How does a binder grip a patch of protein that offers little charge to pair with? This site, on a porin family protein from Chlorobiaceae, mixes strands and loops bearing prolines, small polar residues and a few hydrophobic side chains. The binder is a nanobody, numbered sequentially along its chain, as is the target. All structures and outcomes here reflect how a predictive model sees the interface, and none comes from an experiment.

Target sequence: MIFPLLAAACFSMPVLAHASSNPYVSVSGGPGLMTNSTVNNASGWATYKTGYLINAAVGLKTDYARIEAEVGYHNNNLDTWGPAPAISGSSISMWTFMANGYIDYTIKDLEIAPYLMAGLGLAAVQGNDTSTTKNDSVLAWQLGAGISFKASEKVSIDLGYRYFAAGDAKLDADTFSISSHNIIAGIRYEL

Starting nanobody: QVQLVESGGGLVQAGGSLRLSCAASGFTFNIKFLRWYRQAPGKEREWVAAIEYDGGTTYYADSVKGRFTISRDNAKNTVYLQMNSLKPEDTAVYYCNVLVEDPLGFSEDYWGQGTQVTVSA

Computed backbone of the complex, before any changes:
């Protein structure tokens, strides 16, 4: 488990951030466009409908960087399984636990800041079918870019894109590849 | 330009047979499946049969197993649906479909215009 390490990393940064850092909290979410999964070496076997994700995070911000711990929930209904439509109600869902780093570039004359981000952590993947739920925990990573708008002295609005990927999830007898293109909108509040 | 052209529809009495054809051309991405769907009046479009582009494995909806056969002519990029023992409930517009996978890892469907099949009692 990497939760203690992520939490420790967030709490061990106060010394470096003491001079010019602000703690913050955020909530975010948006559509998740999960790519086709390779299932047991059959490329493109599982396909998905557009899904969603919802995230909450805490972090520390300097003038040009942020470090955060994030918990997220992702859900995508299956669209097809092999040649046929997927059984109604079938889905892949994930709880994600990520440590994210951001580089923010503040444009002084505008209340906007382009950013790049990367994250590393775990995805607890759940395959939901009929009356059963199968699950597996895998390493996950993400890369993203976007823009932040400063809406007030303490409130920022973040818009961005993330590519999310995880190790192959073993759900009962099946192995699924996992990746997603996520569009993120969120509100960040400096404490 | 992707093109799918169906042919072979028509009117037939119950218990009869028809053979549908679909000529496919212009695909630039990896084709995964060649499929047939149908849509009866007032109903949603439903999947009927599929053949894998690679390897030729065939799949059928339960409602048509044992009566319909999907096949493919590799030389002509043509997929066929042989429909035997037709029932009035098989009456629908039949659509040819090609499922491709794009470089971003998403699937895309291409559809023909459809051909009417009518089975009289």
């Amino acid at each position: 488990m990497i939760f203690p390490l992520l939490a420790a990393a967030c709490f061990s940064m106060p010394v470096l951030a003491h001079a010019s850092s602000n703690p913050y909290v955020s909530v975010s979410g948006g559509p998740g466009l999960m790519t086709n999964s390779t299932v047991n070496n059959a490329s493109g076997w599982a396909t998905y409908k557009t899904g969603y994700l919802i995230n909450a995070a805490v972090g520390l911000k300097t003038d040009y960087a942020r470090i955060e711990a994030e918990v997220g929930y992702h859900n995508n209904n299956l669209d097809t399984w092999g040649p046929a439509p997927a059984i109604s109600g079938s889905s892949i869902s994930m709880w994600t636990f990520m440590a994210n780093g951001y580089i923010d570039y503040t444009i002084k004359d505008l209340e906007i800041a382009p950013y790049l981000m990367a994250g590393l952590g775990l995805a607890a993947v759940q395959g939901n079918d009929t009356s059963t739920t199968k699950n597996d925990s895998v390493l996950a990573w993400q890369l993203g870019a976007g823009i932040s708008f400063k809406a007030s002295e303490k409130v920022s609005i973040d818009l961005g894109y993330r590519y999310f990927a995880a190790g192959d999830a073993k759900l009962d007898a099946d192995t699924f590849s996992i990746s997603s293109h996520n569009i993120i909108a969120g509100i960040r509040y400096e404490l | 330009q992707v093109q799918l052209v169906e042919s072979g529809g028509g009117l037939v009495q119950a218990g009869g047979s028809l053979r549908l054809s679909c000529a496919a051309s212009g695909f630039t991405f990896n084709i995964k499946f060649l499929r047939w769907y149908r849509q009866a009046p007032g109903k949603e479009r439903e999947w009927v049969a599929a053949i894998e582009y690679d390897g030729g494995t065939t799949y059928y909806a339960d409602s048509v197993k044992g009566r319909f056969t999907i096949s493919r002519d590799n030389a002509k990029n043509t997929v066929y649906l042989q429909m035997n023992s037709l029932k009035p409930e098989d009456t629908a517009v039949y659509y040819c479909n090609v499922l491709v996978e794009d470089p971003l890892g998403f699937s895309e469907d291409y559809w023909g215009q459809g051909t009417q099949v009518t089975v009289s009692a």

Each step mutates the nanobody and is compared with the reference, the best design so far. The first reference is the starting design, which the model cannot place on the target with confidence.

## Step 1: Position 105

What does Gly105Leu do? It adds a hydrophobic side chain to CDR3, where the glycine has no reliable contacts.

Result: Predicted affinity is essentially unchanged, and the mutation is dropped. The placement stays uncertain.

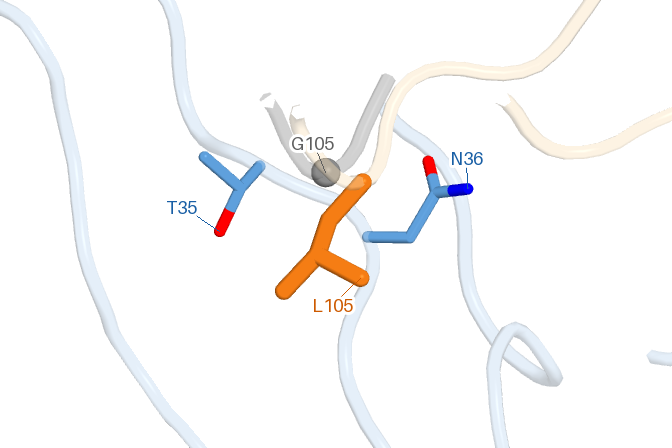
Gly105Leu near target Thr35 and Asn36, with the old residue gray, the new one orange and the target's residues blue. In every panel, a dashed line is a polar contact in that particular model; the text follows the consensus of the predictions, so the two can differ.

## Step 2: Position 106

How does Phe106Trp fare? It enlarges a CDR3 aromatic ring whose partners are unknown.

Result: The variant is predicted to bind more weakly and is set aside. With neither design reliably placed, no contact explains the loss.

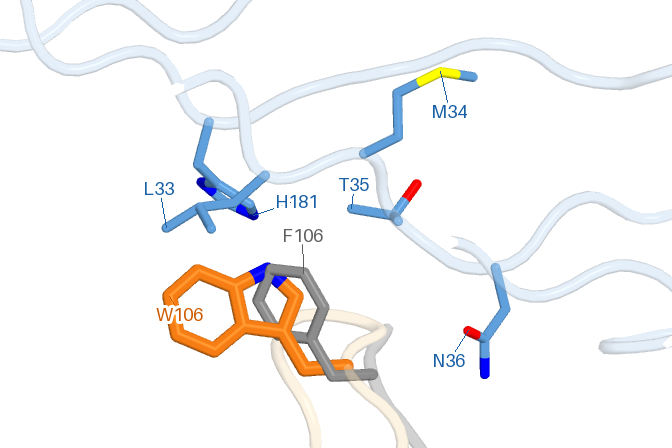
Phe106Trp near target Leu33, Thr35 and His181.

## Step 3: Position 107

What comes of Ser107Thr? This CDR3 serine, also without established contacts, keeps its hydroxyl and gains a methyl group.

Result: Predicted affinity decreases, so the serine stays. There is still no dependable structure to show why.

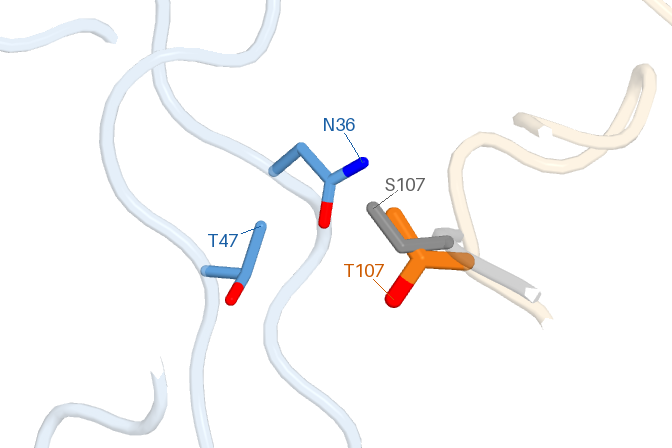
Ser107Thr near target Asn36 and Thr47.

## Step 4: Positions 104 and 106

What if Leu104Tyr and Phe106Leu come together? They move an aromatic ring within CDR3, between positions with no known partners yet.

Result: This design is predicted to bind much more tightly and becomes the reference. It now has a defined position, with the Tyr104 backbone hydrogen bonding to target His181 and Leu106 nestling against target Leu33, Thr35 and His181. Leucine may fit there better than a broad ring, though neither mutation is tested alone.

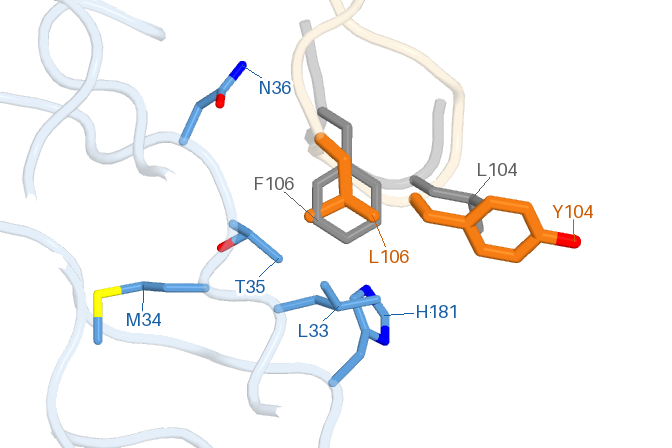
Phe106Leu and Leu104Tyr near target Leu33, Thr35 and His181.

## Step 5: Positions 50 and 107

What is the effect of Ala50His with Ser107Asp? Ala50 in CDR2 rests against target Pro83, while Ser107 hydrogen bonds to target Asn36 and touches Thr47.

Result: Predicted affinity decreases sharply, and both are discarded. The model can no longer place the nanobody reliably. Histidine may crowd the proline, or aspartate may be costly to strip of water.

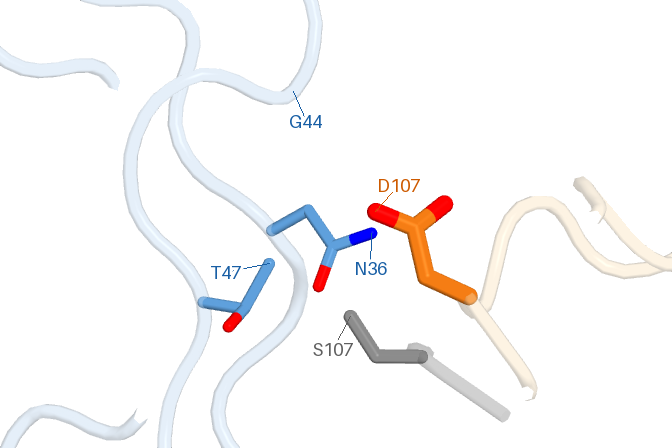
Ser107Asp, laid onto the earlier design's pose, near target Asn36, Gly44 and Thr47.

## Step 6: Positions 33, 105 and 106

How does the design respond to Phe33Leu, Gly105Lys and Leu106Val? Phe33 in CDR1 covers target Gly82 and Pro83, and Gly105 pairs backbone to backbone with target Asn36. Leu106 meets target Leu33, Thr35 and His181.

Result: The trio is predicted to bind far more weakly and is not kept. The docking becomes uncertain. Shrinking both hydrophobic side chains could leave gaps, but the lysine may contribute too.

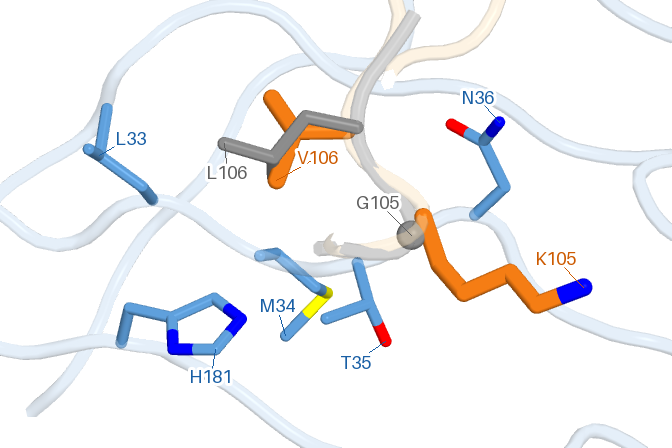
Leu106Val and Gly105Lys near target Leu33, Thr35, Asn36 and His181.

## Step 7: Positions 32, 33 and 99

What do Lys32Ile, Phe33Trp and Leu99Met bring? In CDR1, Lys32 grazes target Ser43 and Phe33 lies over target Gly82 and Pro83. Leu99 in CDR3 only brushes target Thr80.

Result: Predicted affinity increases, and all three enter the reference. Trp33 keeps the old contacts and reaches target Trp45. It and binder Arg35 now hydrogen bond to the target's Gly82 backbone. Met99 meets target Thr47, Ile32 has no lasting partner, and Ser107 loses its bond to target Asn36. Wider coverage of the target loops plausibly helps, though no mutation can be singled out.

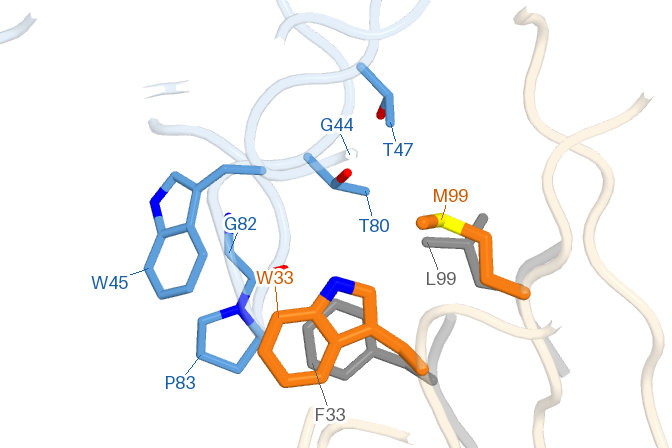
Phe33Trp and Leu99Met near target Trp45, Thr47, Thr80, Gly82 and Pro83.

## Step 8: Position 101

What does Glu101Asp change? It shortens an acidic CDR3 side chain that leans on target Asn36.

Result: The design is predicted to bind more weakly, so glutamate remains. Asp101 hydrogen bonds to Asn36, but Tyr104 stops packing against target His181. The shorter side chain may shift CDR3, costing more than the new bond returns.

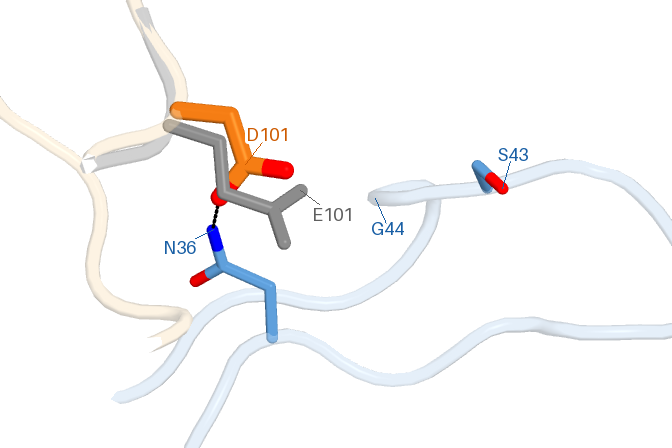
Glu101Asp near target Asn36, Ser43 and Gly44.

## Step 9: Position 104

What happens with Tyr104Asp? The tyrosine lies against target His181 and bonds to it through the backbone.

Result: Predicted affinity decreases, and tyrosine is retained. The backbone bond survives but the packing goes, suggesting that a short, charged side chain covers the histidine poorly.

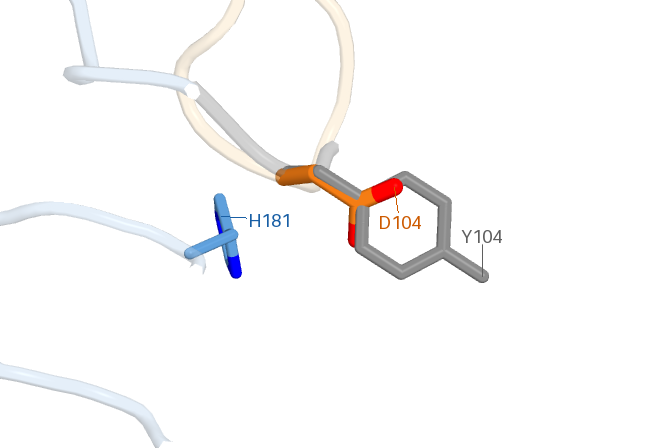
Tyr104Asp beside target His181.

## Step 10: Position 106

How does Leu106Asn play out? A polar amide of similar size replaces the leucine seated among target Leu33, Thr35 and His181.

Result: A large decrease in predicted affinity rules it out. The model loses confidence in the placement, probably because this spot needs a hydrophobic surface as well as a suitable size.

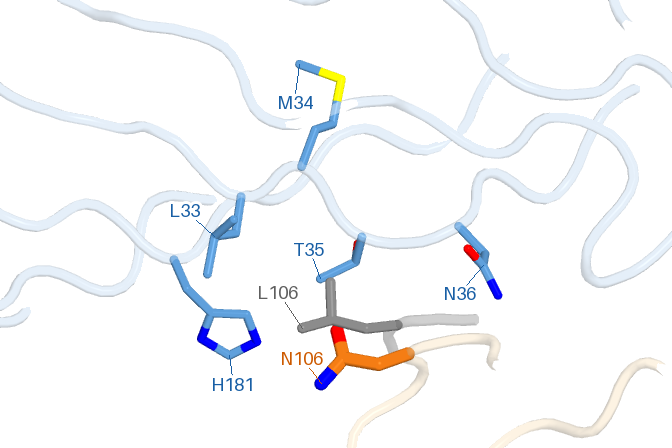
Leu106Asn, laid onto the earlier design's pose, near target Leu33, Thr35 and His181.

## Step 11: Positions 35, 105 and 107

What follows from Arg35Ser, Gly105Asn and Ser107Ala? Arg35 in CDR1 hydrogen bonds to the backbone of target Gly82 and Pro83. Gly105 pairs with the target's Asn36 backbone, and Ser107 touches target Thr47.

Result: The combination is predicted to bind more weakly and is left behind. Ser35 merely skims Pro83. Asn105 and Ala107 preserve the old contacts, adding packing with target Thr35 and a backbone bond to Asn36, respectively. Met99 moves from Thr47 to target Thr80. Losing arginine's long reach to the backbone carbonyls is the likeliest cost.

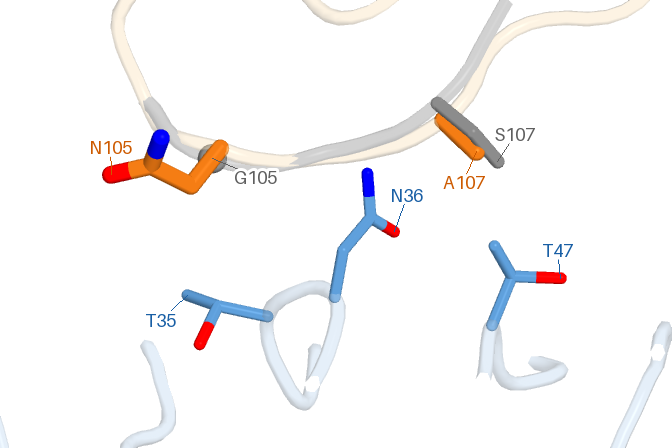
Ser107Ala and Gly105Asn near target Thr35, Asn36 and Thr47.

## Step 12: Position 55

What about Gly55Ser? This CDR2 glycine makes no lasting contact with the target.

Result: The variant is predicted to bind more tightly and takes over as the reference. Ser55 also stays clear of the target. Elsewhere, Arg35 settles against target Thr80 and Pro83, Met99 touches Thr80, and Trp33 gives up its bond to target Gly82. The benefit appears indirect, perhaps from a less flexible CDR2.

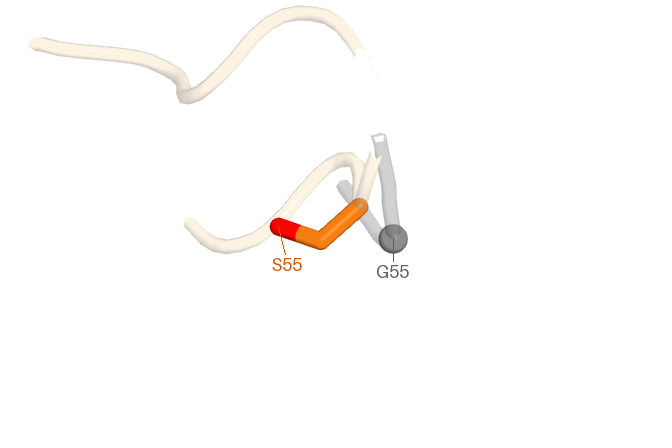
Gly55Ser, with no target residue close enough to be drawn.

## Step 13: Positions 35, 59 and 107

Where do Arg35Ala, Tyr59Asp and Ser107Ile lead? Arg35 contacts target Thr80 and Pro83 and bonds to the Gly82 and Pro83 backbone. Tyr59 in CDR2 lies against target Trp45 and Pro83, and Ser107 against target Thr47.

Result: Predicted affinity decreases steeply, and the reference stands. No reliable placement remains. Removing both the arginine and the tyrosine probably loosens the hold around Pro83, although isoleucine's bulk could also matter.

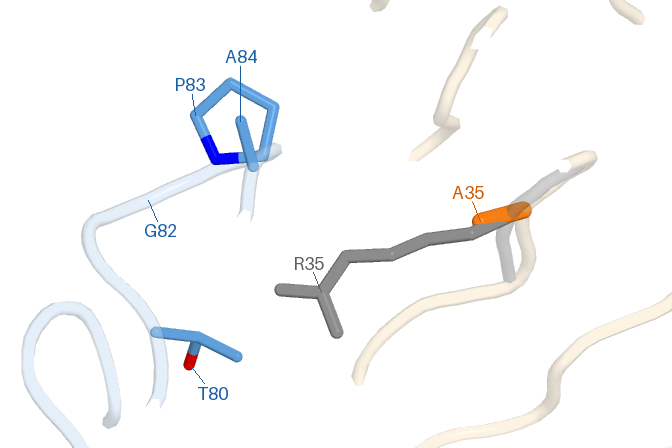
Arg35Ala, laid onto the earlier design's pose, near target Thr80, Gly82, Pro83 and Ala84.

## Step 14: Positions 99, 104 and 106

What do Met99Leu, Tyr104Ser and Leu106Phe do together? Met99 touches target Thr80, Tyr104 packs against and bonds to target His181, and Leu106 meets target Leu33, Thr35 and His181.

Result: This variant is predicted to bind much more weakly and is dropped. Its position is uncertain, as in every design here with phenylalanine at 106. That casts suspicion on the ring, but the other mutations may share the blame.

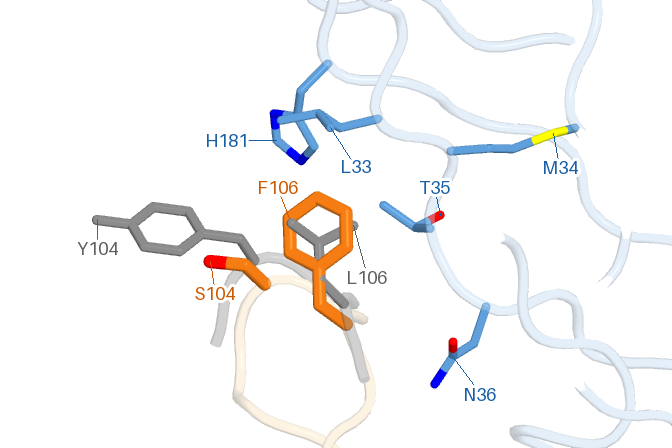
Leu106Phe and Tyr104Ser near target Leu33, Thr35 and His181.

## Step 15: Positions 104, 105 and 107

How do Tyr104Leu, Gly105Asn and Ser107Ala compare? The outgoing residues engage target His181, Asn36 and Thr47, respectively.

Result: Predicted affinity holds about level, and the reference is unchanged. Leu104 keeps the packing and backbone bond with His181, so a ring seems unnecessary. Asn105 and Ala107 make the same contacts as in step 11, which points further toward Arg35Ser as the cost there.

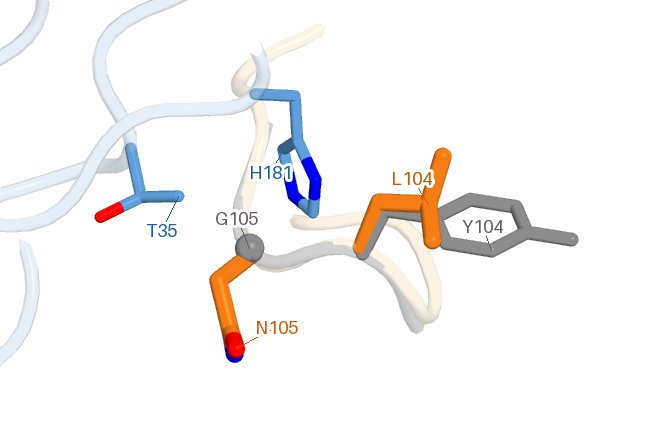
Tyr104Leu and Gly105Asn near target Thr35 and His181.

## What the target wants

The best design comes from step 12 and is predicted to bind far more tightly than the start. It carries Lys32Ile, Phe33Trp, Gly55Ser, Leu99Met, Leu104Tyr and Phe106Leu.

Final nanobody: QVQLVESGGGLVQAGGSLRLSCAASGFTFNIIWLRWYRQAPGKEREWVAAIEYDSGTTYYADSVKGRFTISRDNAKNTVYLQMNSLKPEDTAVYYCNVMVEDPYGLSEDYWGQGTQVTVSA

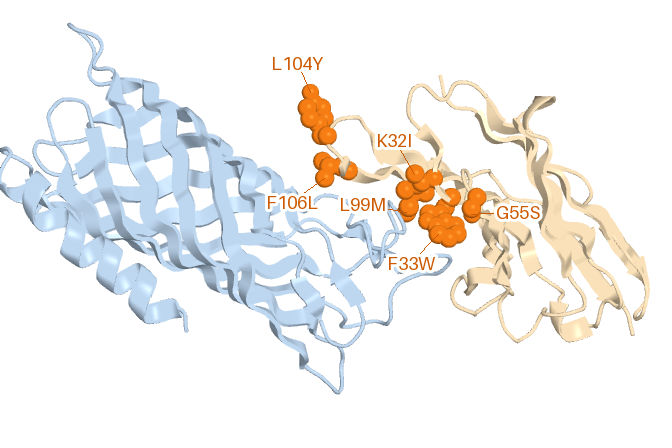
The whole final complex, with the target pale blue, the binder pale orange and side chains that differ from the start as orange spheres.

The predictions favor a grip on two patches. Around target Pro83, they favor aromatic residues at binder positions 33 and 59, which also reach target Trp45, a small residue at 50, and arginine at 35 to bond with the loop's backbone. Framework Tyr37 and Trp47 of the binder cover target Pro85, though neither is varied here.

At the other patch, they favor leucine at binder position 106 against target Leu33, Thr35 and His181, with tyrosine or leucine at 104. Target Asn36 hydrogen bonds with binder Glu101 and the backbone at 105, while a small residue at 107 suits target Thr47.

The predictions discourage asparagine at 106 and aspartate at 101 or 104. With less certainty, they also weigh against an aromatic ring at 106, a short side chain at 35, and bulk or charge at 107.